Mutating a minibinder against an acylphosphatase

The target was an acylphosphatase from Rhodospirillales: MKATHLIITGRVQGVGFRDWLAGEAHRLGLAGWVRNIGHDQVEALIAGETSAVEECLRTCRRGPPLASVKSITDANAQPPAEAGFHKLASRPHA

The starting design was a 66-residue minibinder: SDAELPAAHSASRIAQYRKQLRILKRKIERLEREGAPGEEIRRVKAYYQIVLRDYESDEAEKAARQ

The site centred on the target's loop from Gln13 to Gly16 and the helix from Phe17 to Trp20, which carried the charged Arg18 and Asp19. Around these lay Asn36, Gly38 and His39, a nonpolar patch of Pro64, Pro65 and Leu66, and a tail from Lys87 to His93. The binder met this surface with two helices. All structures and outcomes described here were computed, and none was measured in an experiment. Each step mutated the binder that was then the running best, beginning with the starting design.

Step 1 combined Arg13Lys, Tyr47Arg, Arg53Gly and Glu61Gly. Arg13 had hydrogen-bonded to target Gln13, Tyr47 had rested on the nonpolar patch, and Arg53 and Glu61 had formed salt bridges with target Asp19 and Arg18, respectively. Predicted affinity fell sharply, and the variant could not be placed reliably on the target. Losing an aromatic ring and charge pairs, while putting flexible glycines into a helix, offered several possible causes.

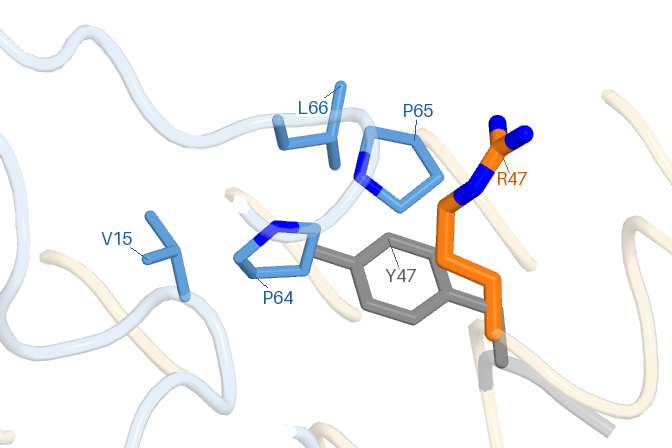
Tyr47Arg is laid onto the earlier pose, with the old side chain gray, the new one orange, and target Val15, Pro64, Pro65 and Leu66 blue. The close-ups each come from a single predicted structure, whose polar contacts are dashed; the text counts only contacts that most of the models share.

Step 2 made Ala3Pro, at a position with no lasting target contact. The mutation was predicted to be neutral and was not kept. Proline also stayed clear of the target, and was probably tolerated because a helix's first turn needs no backbone NH donors.

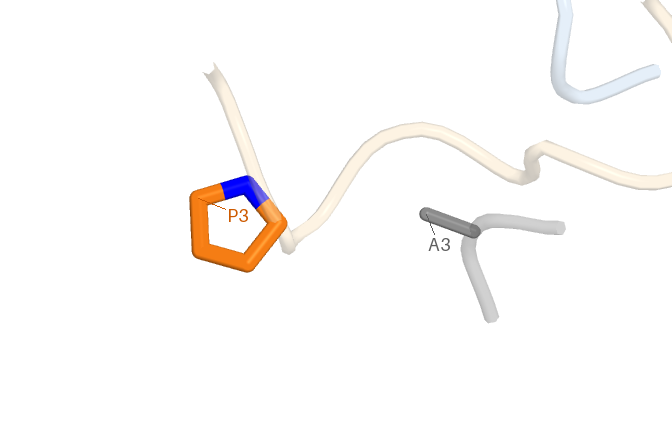
Ala3Pro is shown with the old binder laid onto the new pose.

Step 3 made Pro6Glu, replacing a residue that had no steady partner on the target. Computed binding went up greatly, and this became the running best. Glu6 only grazed target Ser90, Arg91 and Pro92, but binder Asp2 now reached target Pro92, Arg13 met target Asn36, and Asp54 hydrogen-bonded to the backbone of target Phe17. Removing proline may have let the first helix settle into a better shape.

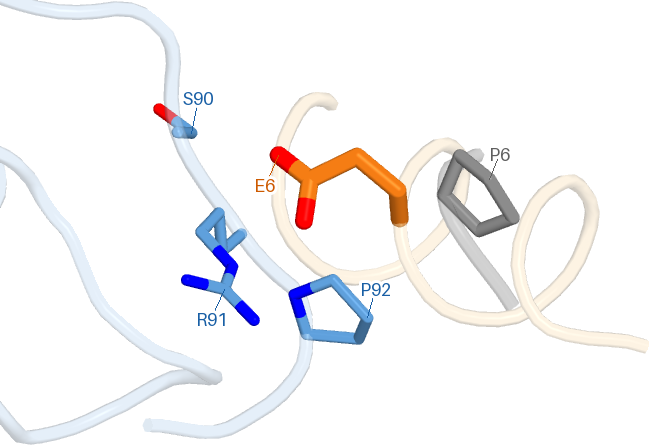
Pro6Glu is shown beside target Ser90, Arg91 and Pro92.

Step 4 brought together His9Arg, Arg13His, Tyr47Pro and Val51Met. His9 had lain against target Gly38 and His39, Arg13 against target Gln13 and Asn36, and Tyr47 against the nonpolar patch, while Val51 had skimmed the central loop. The result was a large predicted loss, with no trustworthy pose. Proline within the second helix was a plausible culprit, though it was not tested alone.

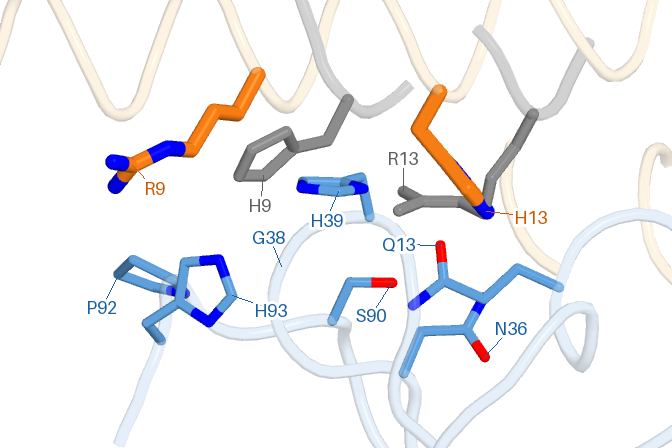
Arg13His and His9Arg appear with target residues including Gln13, Asn36, Gly38 and His39.

Step 5 paired Ser12Arg with Gln20Asn. Ser12 had made no regular contact, and Gln20 had leaned on target Leu66. Predicted affinity rose, and both mutations were carried forward. Arg12 brushed target His39, while Asn20 kept the Leu66 contact and hydrogen-bonded to the backbone of target Gly14, although binder Asp54 lost some backbone bonds. The shorter amide may have fitted the loop better, but either mutation could have been responsible.

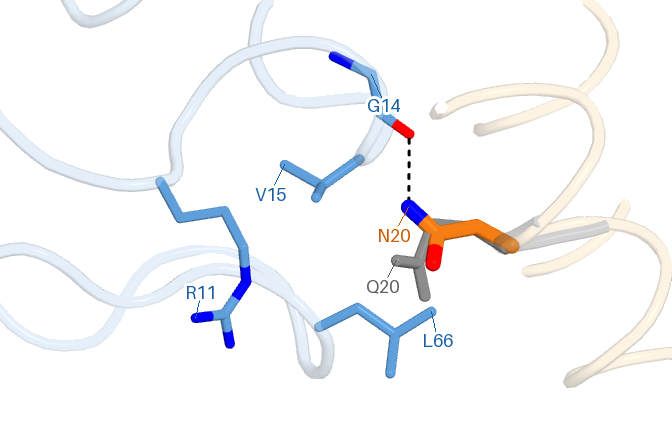
Gln20Asn is shown with target Arg11, Gly14, Val15 and Leu66.

Step 6 tried His9Asn, Ser10Ala, Arg12Val and Glu61Asp. His9 had touched target Gly38, His39 and Pro92, Arg12 had brushed His39, Glu61 had rested on target Ala89, and Ser10 had been unengaged. Computed binding hardly moved, so the running best stood. Asn9 gave up Pro92 and Val12 lost touch with the target, while Asp61 paired with target Arg18. Small losses and gains may have cancelled.

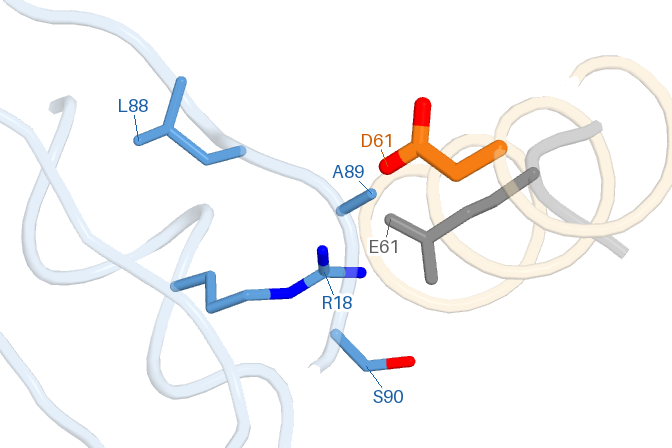
Glu61Asp is shown with target Arg18, Leu88, Ala89 and Ser90.

Step 7 joined Arg53Glu to Glu61Asp. Arg53 had formed a salt bridge with target Asp19, and Glu61 had touched target Ala89. The pair was predicted to be neutral and was set aside. Glu53 put a negative charge near that of Asp19, while Asp61 again bridged to target Arg18. Either the new attraction offset the repulsion, or the original bridge was worth little.

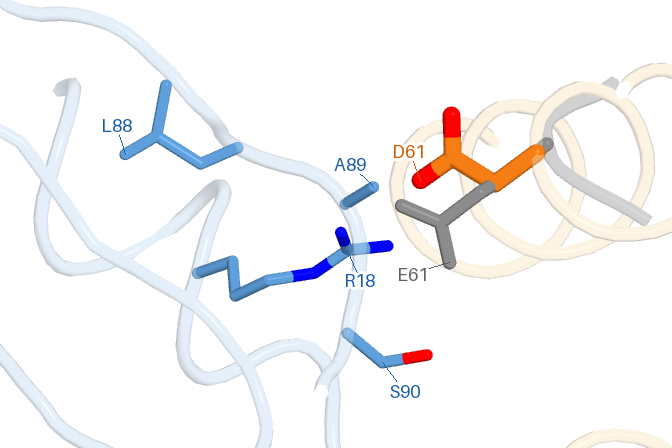
Glu61Asp appears near target Arg18, Ala89 and Ser90.

Step 8 made Glu6His and Arg53Lys. Glu6 had grazed the target's tail, and Arg53 had paired with target Asp19. Predicted affinity stayed level, and neither was retained. His6 lay against target Arg91 and Pro92, and Lys53 touched Asp19 without a salt bridge. This suggested that the bridge was dispensable, and that step 3 had owed more to removing proline than to adding glutamate.

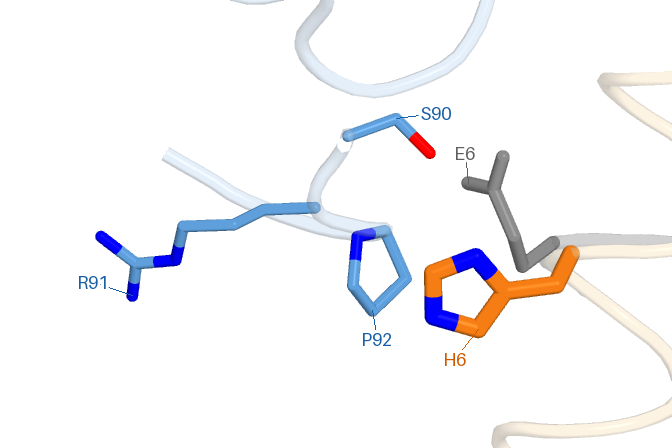
Glu6His is shown beside target Ser90, Arg91 and Pro92.

Step 9 tested Ala15Arg, at a position outside the interface. Computed binding was essentially unchanged, and alanine stayed. The arginine found no target partner either, which probably explained the indifference.

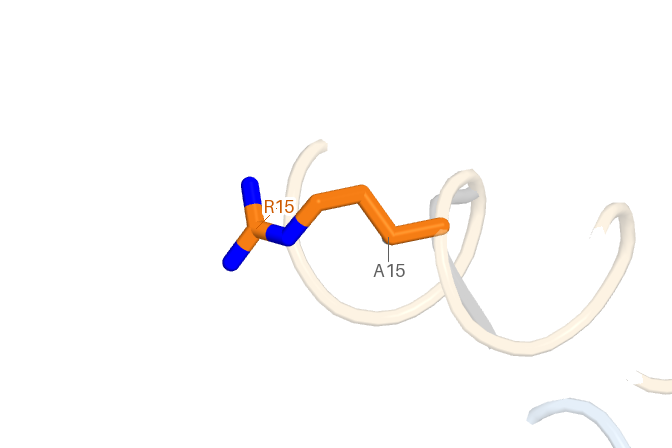
Ala15Arg is shown with no target residue close enough to draw.

Step 10 combined Glu6Asp, Tyr17Asn, Tyr47Ile and Asp54Trp. Glu6 had skimmed the target's tail, Tyr17 had covered target Gly14, Tyr47 had occupied the nonpolar patch, and Asp54 had engaged target Gly16, Arg18 and Asp19. The set was expected to hurt badly, and no dependable complex emerged. A small carboxylate suits the exposed backbone NH groups at the start of a helix, so tryptophan may have fitted poorly there, but losing Tyr47 could also have been the cause.

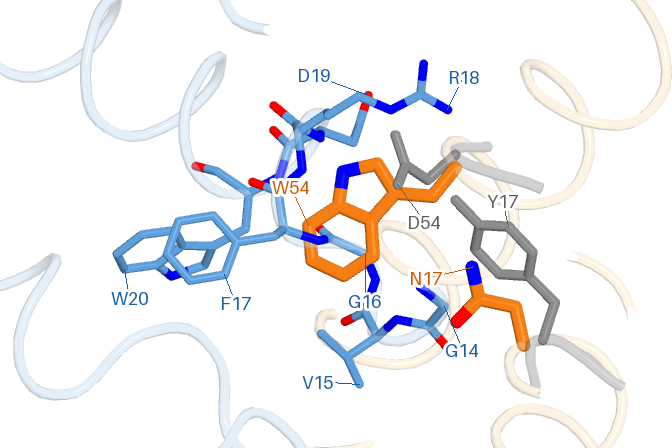
Asp54Trp and Tyr17Asn are laid onto the earlier pose beside target Gly14 through Trp20.

Step 11 introduced Asn20Ser and Asp58Ser. Asn20 had contacted target Gly14 and Leu66, and Asp58 had formed a salt bridge with target Arg18. There was no clear predicted gain or loss, and the running best remained. Ser20 preserved the Gly14 hydrogen bond, while Ser58 scarcely reached Arg18. New hydrogen bonds from binder Glu6 and Arg13, to target Ser90 and Gly38, may have compensated.

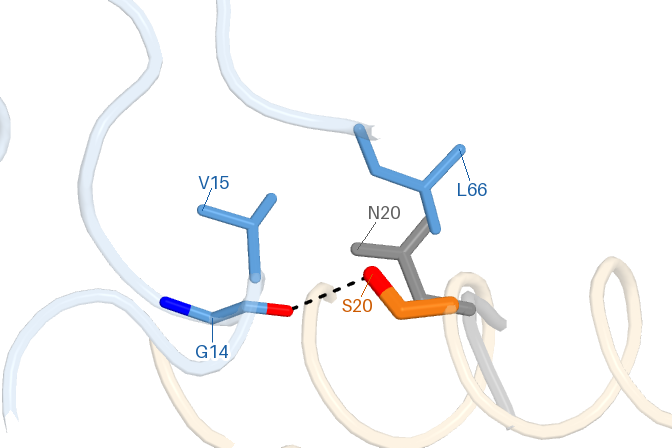
Asn20Ser is shown with target Gly14, Val15 and Leu66.

Step 12 made Asp2Thr, Arg13Leu, Arg53Val and Glu61Ser. Asp2 and Glu61 had touched the target's tail, Arg13 had hydrogen-bonded to target Gln13 and Ser90, and Arg53 had paired with target Asp19. Computed binding went down. Thr2 and Ser61 lost contact, while Leu13 and Val53 still touched Gln13 and Asp19 but without polar bonds. Binder Asp54 also shed hydrogen bonds, so the cost was plausibly spread over several positions.

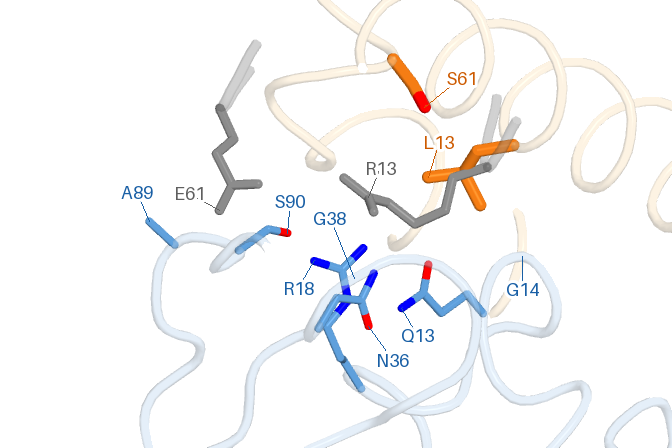
Arg13Leu and Glu61Ser appear with target residues including Gln13, Asn36, Ala89 and Ser90.

Step 13 tested Glu59Leu, where the glutamate had held no steady contact. Predicted affinity was about the same, and the mutation was dropped. Leucine did not engage the target either. Binder Asp54 gained hydrogen bonds to the backbone of target Phe17 and Arg18, a reminder that extra modelled bonds need not improve a design.

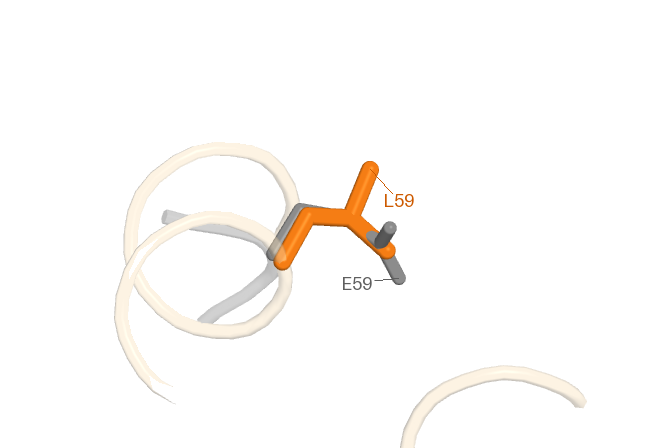
Glu59Leu is shown with no target residue in drawing range.

Step 14 made Ser57Glu, replacing a serine that had hydrogen-bonded to target Lys87. It was expected neither to help nor to hurt, and was not adopted. Glu57 formed a salt bridge with Lys87 but sat near the negative target Asp19, and binder Asp58 lost its bridge to target Arg18. One charge pair had apparently been traded for another.

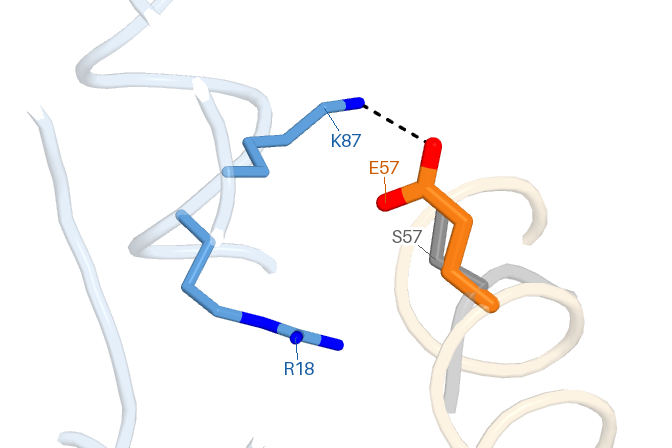
Ser57Glu is shown with target Arg18 and Lys87.

Step 15 combined Leu5Lys, Ala15Arg, Gln16His and Tyr17Gly. Leu5 had brushed the target's tail and Gln16 its central loop, Ala15 had been unengaged, and Tyr17 had covered target Gly14. The set was predicted to be beneficial and became the running best. The new residues touched the target lightly at most, but binder Arg13 gained a hydrogen bond to the backbone of target Gly38, as did Asp54 to that of target Phe17 and Arg18. Removing the bulky tyrosine may have let the binder sit closer, though no mutation could be credited alone.

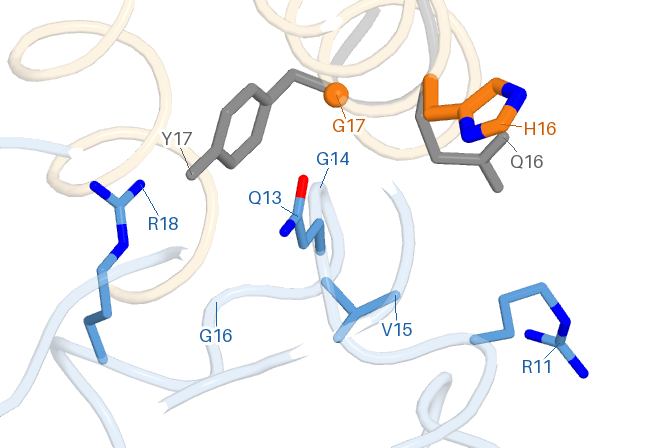
Tyr17Gly and Gln16His appear with target residues including Gln13, Gly14, Val15 and Gly16.

Step 16 paired Tyr47Met with Glu61Asn. Tyr47 had covered the nonpolar patch and hydrogen-bonded to the backbone of target Val15 and Leu66, while Glu61 had bonded to target Ser90. Predicted affinity fell steeply. Met47 still touched target Pro65 and Leu66 but lost Pro64 and the backbone bonds, and Asn61 disengaged. Methionine has neither tyrosine's flat ring nor its hydroxyl, which probably mattered, although Glu61Asn may have shared the blame.

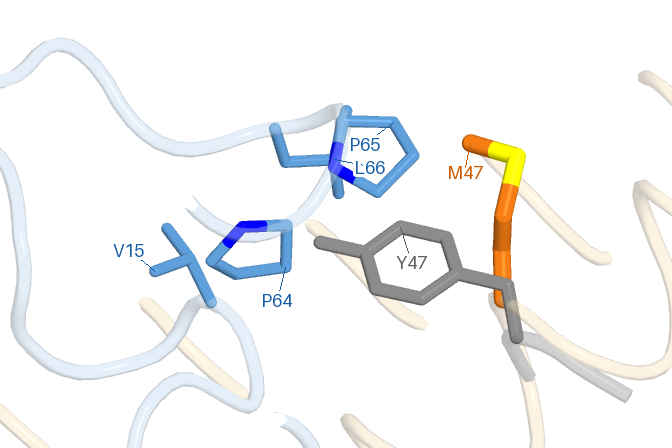
Tyr47Met is shown with target Val15, Pro64, Pro65 and Leu66.

Step 17 made Asn20His and Arg53Pro. Asn20 had bonded to the backbone of target Gly14, and Arg53 had bridged to target Asp19. The pair was predicted to be strongly deleterious. His20 kept the Gly14 bond, but Pro53 hardly reached Asp19, and its neighbour Asp54 lost bonds to the backbone of target Phe17 and Arg18. Since glutamate and lysine had been tolerated at position 53, distortion of the helix seemed a likelier cause than the missing charge.

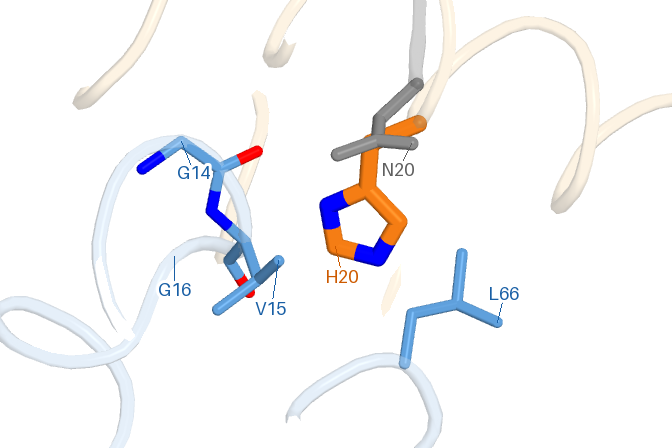
Asn20His is shown with target Gly14, Val15, Gly16 and Leu66.

Step 18 tested Asn20Ser alone, where asparagine had contacted target Gly14 and Leu66. Computed binding held steady, and asparagine stayed. Serine kept the Gly14 hydrogen bond but let go of Leu66, suggesting that this bit of packing contributed little.

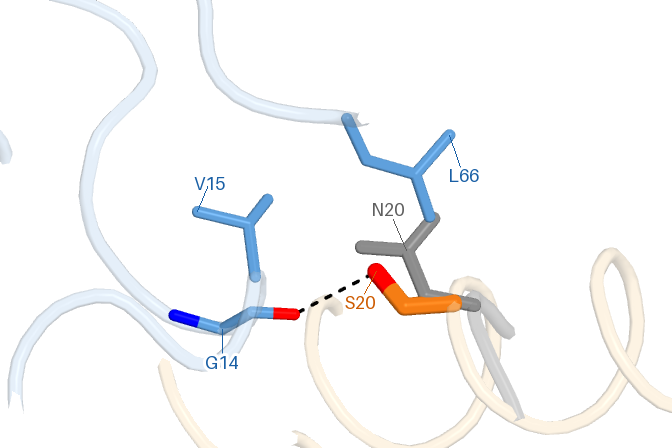
Asn20Ser appears beside target Gly14, Val15 and Leu66.

Step 19 combined Arg12Lys and Asp58Leu. Arg12 had lain against target His39 and bonded to its backbone, and Asp58 had paired with target Arg18. A large predicted loss followed, leaving no reliable pose to inspect. Serine had been tolerated at position 58 in step 11, so the missing salt bridge seemed an incomplete explanation. A greasy side chain beside Arg18, or the loss of Arg12's contacts, may have contributed.

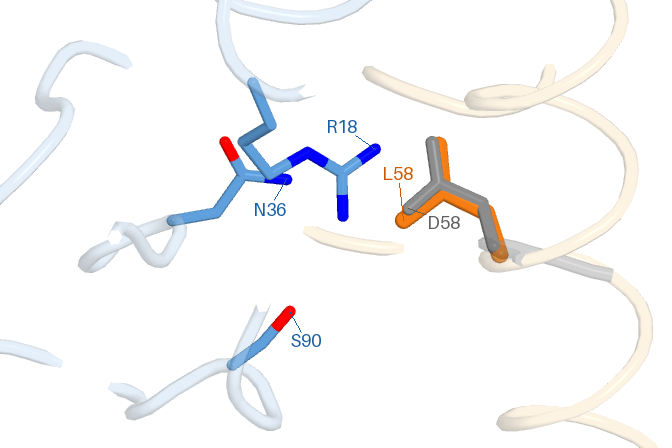
Asp58Leu is laid onto the earlier pose near target Arg18, Asn36 and Ser90.

The best design overall came from step 15 and was predicted to bind far better than the start. It carried Leu5Lys, Pro6Glu, Ser12Arg, Ala15Arg, Gln16His, Tyr17Gly and Gln20Asn.

Its sequence was: SDAEKEAAHSARRIRHGRKNLRILKRKIERLEREGAPGEEIRRVKAYYQIVLRDYESDEAEKAARQ

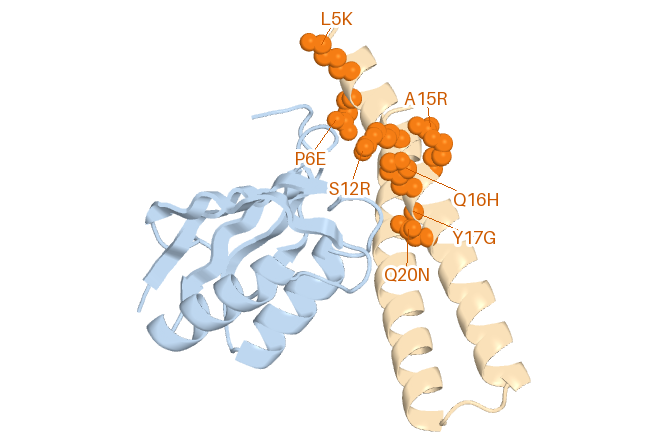
The whole final complex is shown with the target pale blue, the binder pale orange, and side chains that differ from the start as orange spheres.

On the binder's second helix, the predictions favored tyrosine at position 47, its ring on target Pro64, Pro65 and Leu66 and its hydroxyl within reach of the target backbone. Every variant that replaced it fared far worse, though always with other mutations present. The favored design also kept Asp54 at the start of the target helix, Asp58 beside target Arg18, and the nonpolar Ile50 on target Trp20, a position that was never varied. Position 58 accepted serine, 53 accepted either charge, and 61 accepted either acid.

On the first helix, the predictions favored arginines at positions 12 and 13, reaching target His39, Gly38 and Gln13, and a small polar residue, asparagine or serine, at 20 to bond with the backbone of target Gly14. Position 17 needed no large side chain, and single changes at the non-contacting positions 3, 15 and 59 made little difference. The predictions argued against proline at position 6 and, less directly, against proline within the second helix or nonpolar replacements for binder Arg13, Asp54 and Asp58.